Side-chain swaps in a nanobody against a pentapeptide repeat protein

The target is a pentapeptide repeat-containing protein from Burkholderiales.

Target sequence: MSSQLIILAHDMWRKGAGGAPAGLVGQADSFAYAGLDLDLAQFAGSAFAGTSFAATSFKQAGWSACQFTGCNFTQCDFSGISVTGCTFVNCSFSESQFNAARLSGSTFTGCTWTGLSFDGGSWSQVDVLDCRGHRVTASNLRGQQVNFTGSHFEELEFSNAVINS

Starting nanobody, numbered sequentially along the chain: QVQLQESGGGLVQPGGSLRLSCAASGRTSGTLYMSWFRQAPGKEREFVATAVTLFGFTFYADSVQGRFTVSRDNAKNTVYLQMNSLKPEDTAVYYCAIYRLGSLGRDADYWGQGTQVTVSS

The two are predicted to dock like this:
């Protein structure tokens, strides 16, 4: 499977088990992954339907023009990720961190956010539509053109944040 | 816990062949990769080959591509390294390693004790 091979090869490369650094371009994926090191991984123009990542690192990864539908991300580290022009529909994010993440031109629709942190992040043109959140925190978050229409958050804790000022 | 036991090493002339085996025992479920590494005296341990357990993919270091073949016998929880067209620079201790699903480290989860391969006329 092309997407699965590319993803596993990147993990192998990070772990010294062979493989090669990989960019996922124009691929489709629907598999479940756990315990991978996908730091620096580049996903571009790709579609993920029902894909799951558990206990997986995406530090300083880059996702651009990707579509995620019905995907699950659990106990993931998205520190320093760049997410540009991506859509997330009916996705679940839990017990994960987006510290220093840069989100731009991206939309979350019908997503569930549970136990997330966005410390030191930068959001530009981010729509969070009809989402539900619980235990979502951020310190020093900066955002422009951020839209939360239809979304409901419990235990939202933002400190020293500048959003749509 | 997993125990790894390598075998099949020995002395061989240049151009010869050897087949290494690595038998895994213990809690082997959840194995993602079974890999071979080698270390020559005075050098850092280096990657040789990997078999991806669930999908049959294999990866090789450039220096052994086309000469070495990694394969598995799932019923015996054993990985093999077929080494053909051996060269003196292949002389090293060869180690078997296992990476488990869900591992977060940069190193393998389990290592064998190694088996010596010596390529010499």

None of these binders has been made or assayed, and all structures and binding effects are computed predictions.

The predicted effect of Tyr33Val, in the binder's CDR1, is a large reduction in binding. Tyr33 hydrogen-bonds to the target's Asp11 and Leu8 backbone and rests against its Met12, whereas the mutant cannot be placed reliably on the target. Valine probably lacks both the reach and the polar tip for these contacts. The starting design remains the parent sequence, which changes only when a mutant improves on it.

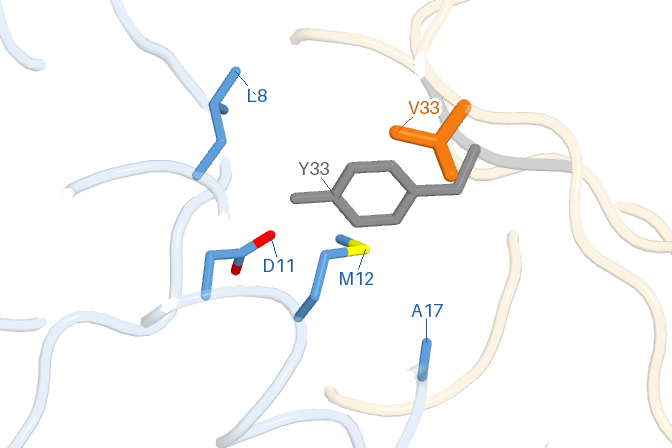
Tyr33Val beside target Leu8, Asp11, Met12 and Ala17, with the old side chain gray, the new one orange and target residues blue. Throughout, dashed lines are the polar contacts of just the one model drawn; the text follows the consensus of the predictions, so the two can differ.

For the CDR2 mutant Phe59His, computed binding shows approximate parity with the parent sequence. Phe59 lies against target Leu5, Ala9, Met12 and Gly19, while histidine contacts target Gly18 and Gly19 and hydrogen-bonds to the latter's backbone. The new bond may offset the lost hydrophobic packing. Phenylalanine stays.

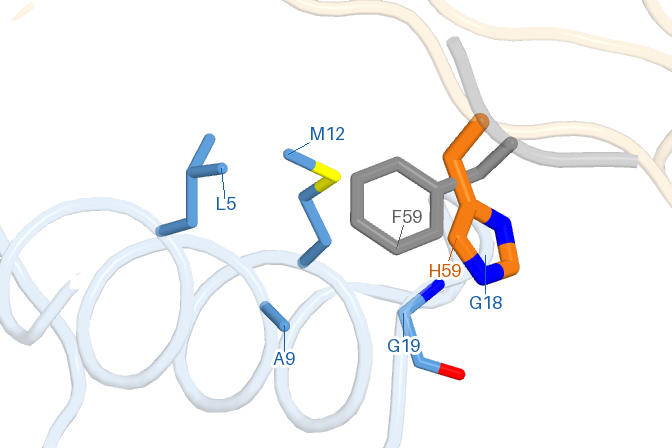
Phe59His with target Leu5, Ala9, Met12, Gly18 and Gly19.

Scoring the CDR1 pair Leu32Phe and Tyr33Phe suggests much poorer binding. Leu32 only grazes target Asp11 and Leu36, and the mutant has no dependable bound model. Phenylalanine at position 33 keeps the ring but removes the hydrogen-bonding hydroxyl, a plausible cause, although the added bulk at position 32 could also contribute.

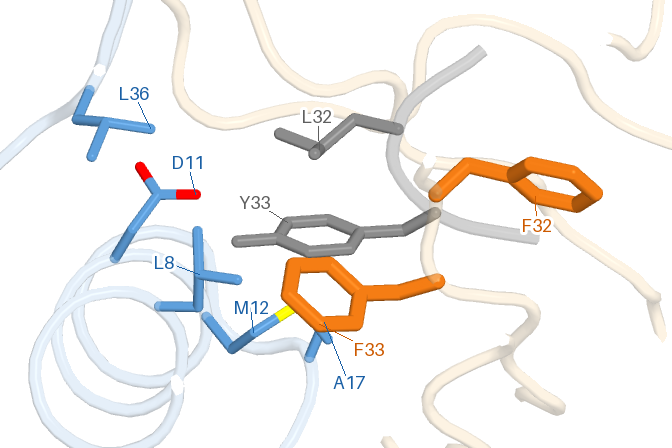
Leu32Phe and Tyr33Phe with target Leu8, Asp11, Met12 and Leu36.

What the CDR3 swaps Tyr99Met and Leu104Tyr do to predicted binding is reduce it sharply. Tyr99 lies against target Lys15 and Ala17 and hydrogen-bonds to the Lys15 backbone, while Leu104 merely brushes target Gly35 and Ala55. The mutant's placement is uncertain. Losing the flat ring at position 99 may matter, but the two swaps cannot be separated.

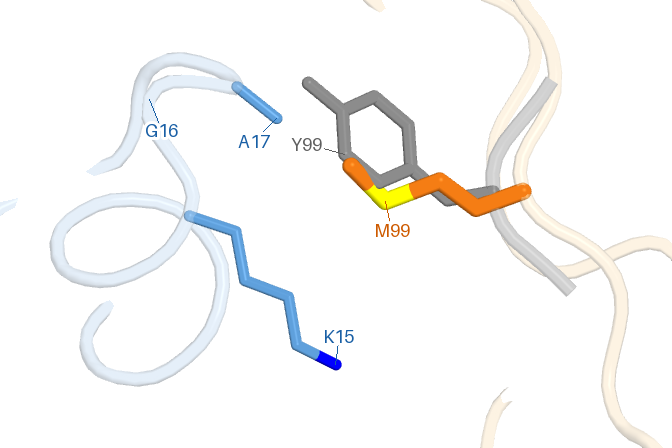
Tyr99Met, superposed on the parent's pose, with target Lys15, Gly16 and Ala17.

Scoring of Tyr99His places it below the parent sequence in predicted binding. No trustworthy model shows whether histidine keeps the contacts with target Lys15 and Ala17. This single swap does show that position 99 is sensitive, perhaps because a smaller, more polar ring covers their aliphatic surfaces less well.

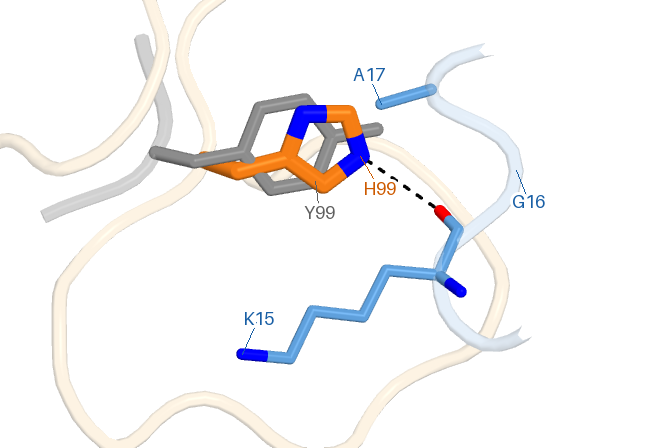
Tyr99His with target Lys15, Gly16 and Ala17.

The modelled effect of Phe55Ile in CDR2 together with Tyr99Leu is a large reduction in binding. The mutant gives up one ring against target Gln4 and Leu8 and another against target Lys15 and Ala17, and its binding mode is unresolved. Both replacements are hydrophobic, so shape seems to matter at one or both positions.

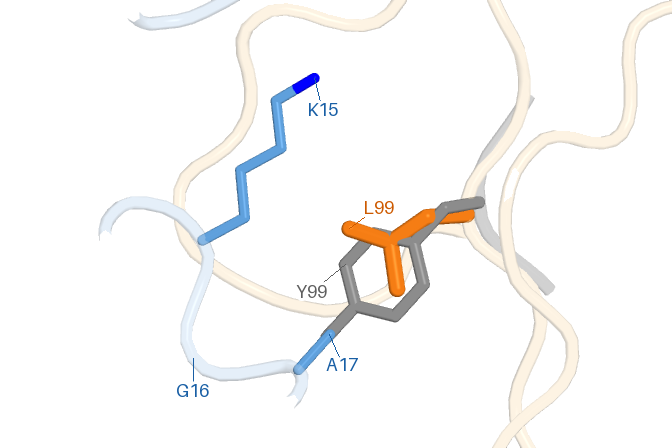
Tyr99Leu with target Lys15, Gly16 and Ala17.

For Tyr33Pro, the computed result is a heavy loss of binding relative to the parent sequence. No reliable complex emerges. Proline cannot supply tyrosine's hydrogen bonds to target Leu8 and Asp11, and it may also distort CDR1. As with valine, the likely problem is the loss of a long side chain that both packs and bonds.

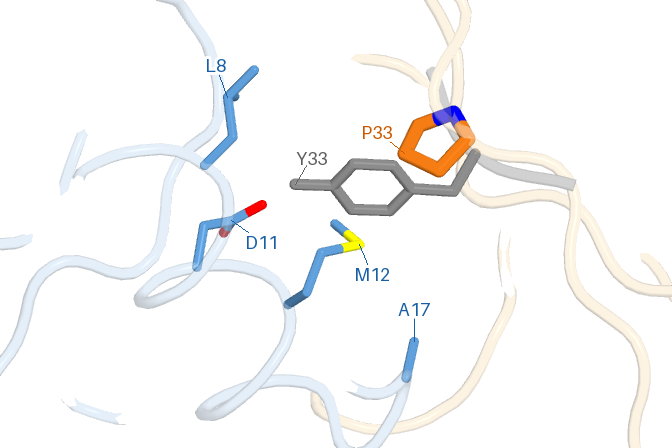
Tyr33Pro with target Leu8, Asp11, Met12 and Ala17.

Scoring Phe59Trp suggests much better binding. Tryptophan keeps the contacts with target Ala9 and Gly19 and, in this model, trades target Leu5 and Met12 for Met1, Gly18 and Ala20. Glycine and alanine leave the backbone accessible, so the broad indole can probably lie closely along this target loop. The mutant becomes the parent sequence.

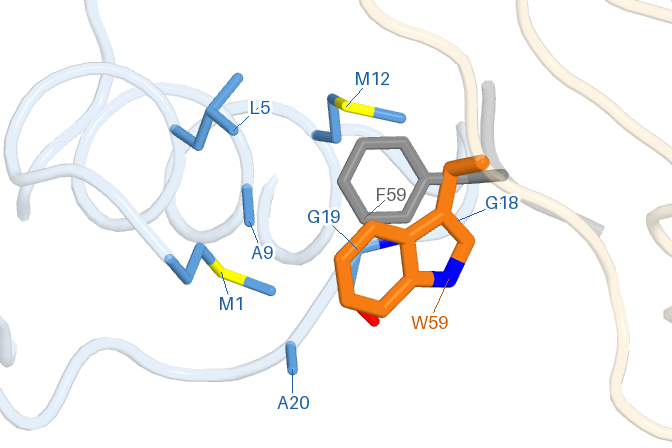
Phe59Trp with target Met1, Leu5, Ala9, Met12 and Gly18 to Ala20.

What the CDR2 swaps Thr50Tyr and Phe57Pro do to expected binding is reduce it greatly. Thr50 touches target Met12 and hydrogen-bonds to the backbone of target Ala17, and Phe57 meets target Leu5. Tyrosine may crowd the first site, and proline may cost packing or bend the loop at the second, but without a credible bound structure both ideas remain conjecture.

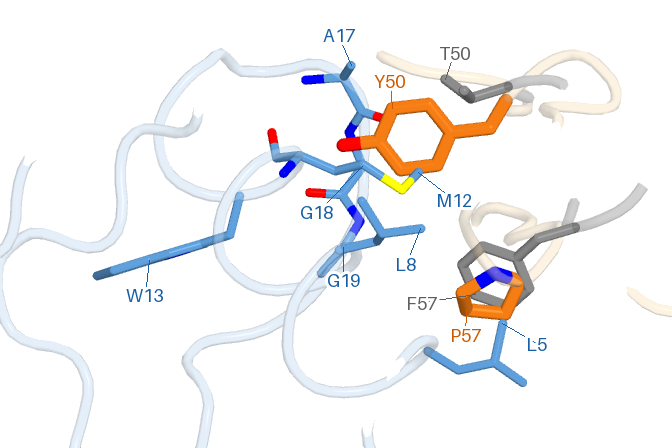
Thr50Tyr and Phe57Pro, superposed on the parent's pose, with target Leu5, Leu8, Met12 and Ala17.

Scoring of Leu104Arg in CDR3 places it above the parent sequence in predicted binding. Leucine has no persistent contact in this parent, whereas arginine just reaches target Asp37 and Ser57. Attraction to the aspartate is plausible, as is relief from an exposed hydrophobic group, though such light contacts do not settle the cause. Arg104 is carried forward.

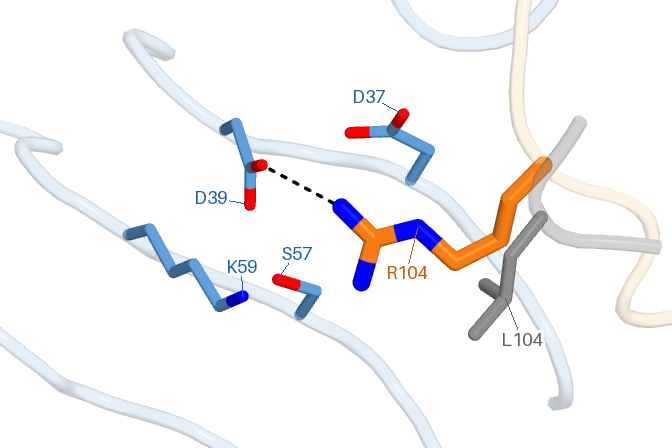
Leu104Arg with target Asp37, Asp39, Ser57 and Lys59.

The computed effect of Tyr33Gly with Trp59Phe is a large reduction in binding. Glycine retains none of tyrosine's contacts with target Leu8, Asp11, Met12 and Ala17. Phenylalanine returns to target Leu5 and Met12 but loses Ala20, and binder Leu54 picks up target Leu8. Since the mutant both reverses a favorable swap and strips a sensitive position, each change probably contributes.

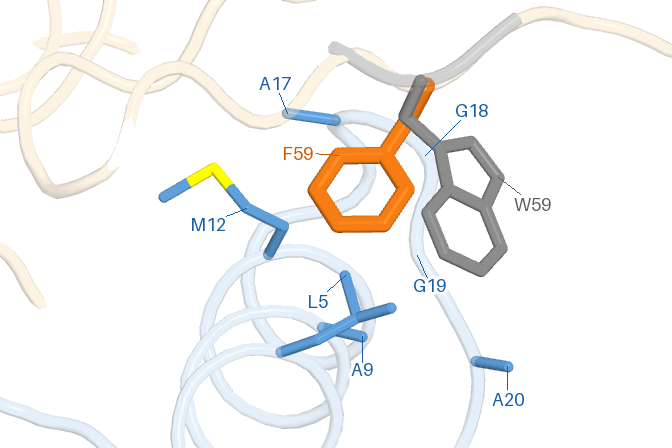
Trp59Phe with target Leu5, Ala9, Met12 and Ala17 to Ala20.

When Trp59Met is paired with Gly105Asp in CDR3, the predicted result is a severe loss of binding. The parent's indole covers target Ala9 and Gly18 to Ala20, and its Gly105 skims target Arg14 and Lys15. Those positive charges might seem to invite an aspartate, yet the mutant finds no convincing pose. The missing ring, the loss of glycine's compactness and flexibility, or both may be responsible.

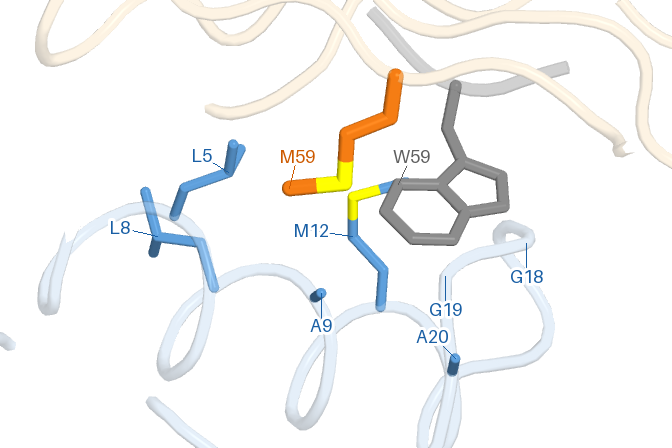
Trp59Met with target Leu5, Ala9, Met12 and Gly18 to Ala20.

Scoring Leu101Lys in CDR3 suggests essentially unchanged binding. Either side chain makes only glancing contact with target Ala34 and Gly35, consistent with a peripheral position that tolerates a charge. The parent sequence keeps leucine.

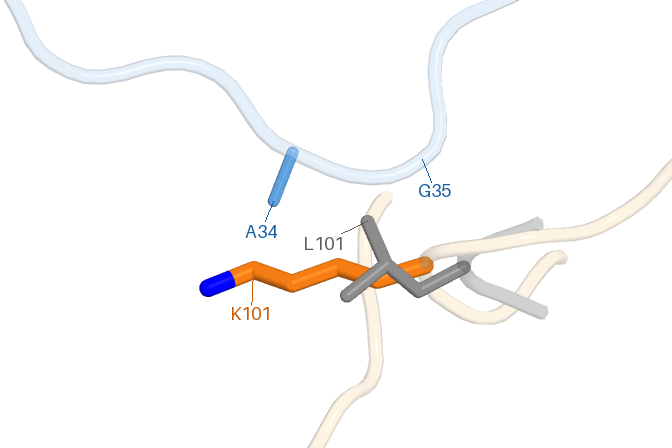
Leu101Lys with target Ala34 and Gly35.

What Tyr33Asp and Tyr99Trp do to modelled binding is reduce it steeply. Asp33 forms a salt bridge with target Lys15, but it forfeits tyrosine's contacts and sits near the like charge of target Asp11. Trp99 still covers target Lys15 and Ala17. Elsewhere, binder Leu54 gains target Leu8, binder Phe55 gains the target's Phe31 and Tyr33, and binder Trp59 loses target Ala20, suggesting a shifted interface. The aspartate is the likelier cause, although it is not tested alone.

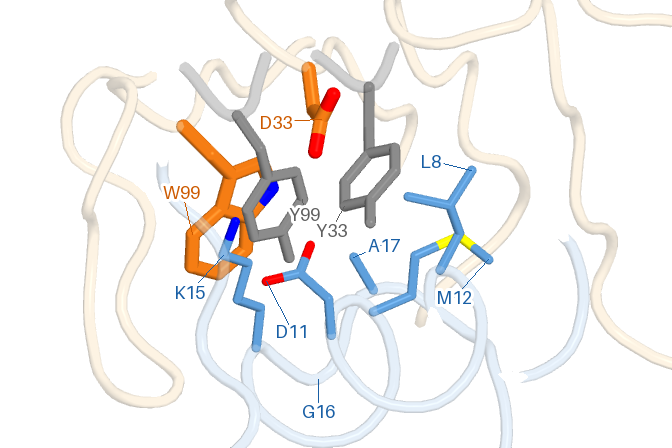
Tyr33Asp and Tyr99Trp with target Leu8, Asp11, Met12 and Lys15 to Ala17.

Scoring of Phe55Leu with Phe57Tyr places the mutant above the parent sequence in predicted binding. Leu55 touches target Gln4 and Leu8 more lightly than phenylalanine does. Tyr57 preserves the ring's packing against target Gln4, Leu5 and Leu8 and adds hydrogen bonds to target Ser2 and Gln4. A hydroxyl appears to suit this polar start of the helix, though the gain belongs to the pair, and both swaps are retained.

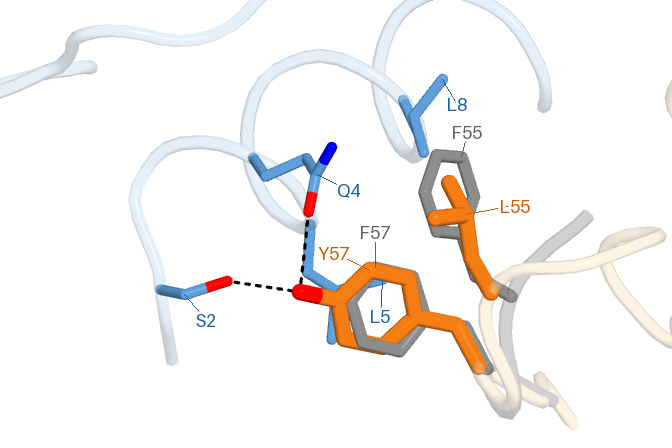
Phe55Leu and Phe57Tyr with target Ser2, Gln4, Leu5 and Leu8.

The predicted effect of Tyr99Phe with Leu101Lys is an improvement in binding. In this parent, Tyr99 rests on target Lys15 and Ala17 without its earlier hydrogen bond, so its hydroxyl may be dispensable. Phe99 keeps both contacts and adds target Gly16, while binder Tyr33 gains packing against target Ala17. Lys101 remains marginal beside target Ala34 and Gly35. Its neutrality in an earlier parent points to Phe99 as the probable source of the gain. Both swaps are kept.

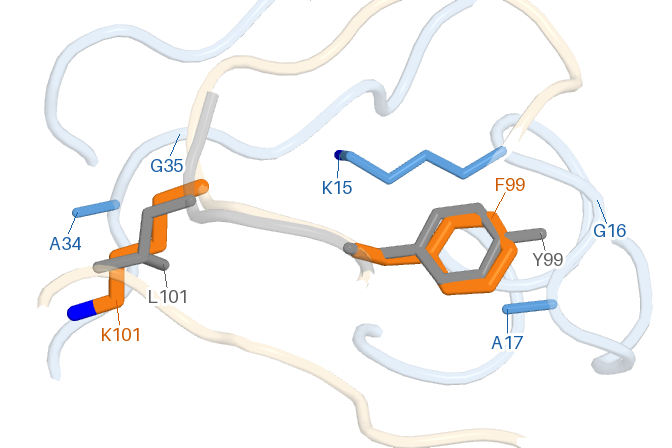
Tyr99Phe and Leu101Lys with target Lys15, Gly16, Ala17, Ala34 and Gly35.

This mutant is the best design overall, carrying Phe55Leu, Phe57Tyr, Phe59Trp, Tyr99Phe, Leu101Lys and Leu104Arg. Its interface is modelled with confidence, and its predicted binding is far better than that of the starting nanobody.

Final sequence: QVQLQESGGGLVQPGGSLRLSCAASGRTSGTLYMSWFRQAPGKEREFVATAVTLLGYTWYADSVQGRFTVSRDNAKNTVYLQMNSLKPEDTAVYYCAIFRKGSRGRDADYWGQGTQVTVSS

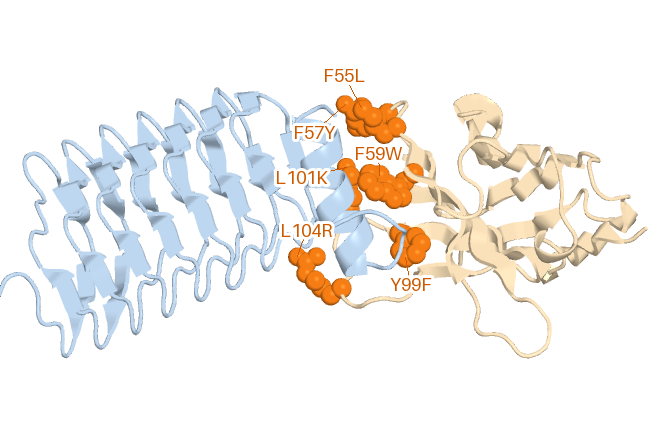
The whole final complex, with the target pale blue, the binder pale orange and side chains that differ from the start as orange spheres.

The predictions favor a binder that sets aromatic side chains against the target's N-terminal helix and the glycine-rich loop after it. They favor tyrosine at binder position 33, bonding to target Leu8 and Asp11, and tryptophan at 59, covering target Gly18 to Ala20. Tyrosine at 57, accompanied by leucine at 55, suits target Ser2 and Gln4, and a six-membered ring at 99, apparently best as phenylalanine, suits target Lys15 to Ala17. Binder Phe47 and Thr50 support this core, while binder Gly102 and Arg106 hydrogen-bond to the target backbone at Gly35 and Trp13, respectively. At the rim, arginine is preferred to leucine at 104, and position 101 accepts leucine or lysine.

The predictions argue against replacing binder Tyr33 or placing histidine at 99. Less certainly, because the evidence comes from paired swaps, they also disfavor aliphatic residues at 59 or 99, tyrosine at 50, proline at 57 and aspartate at 105.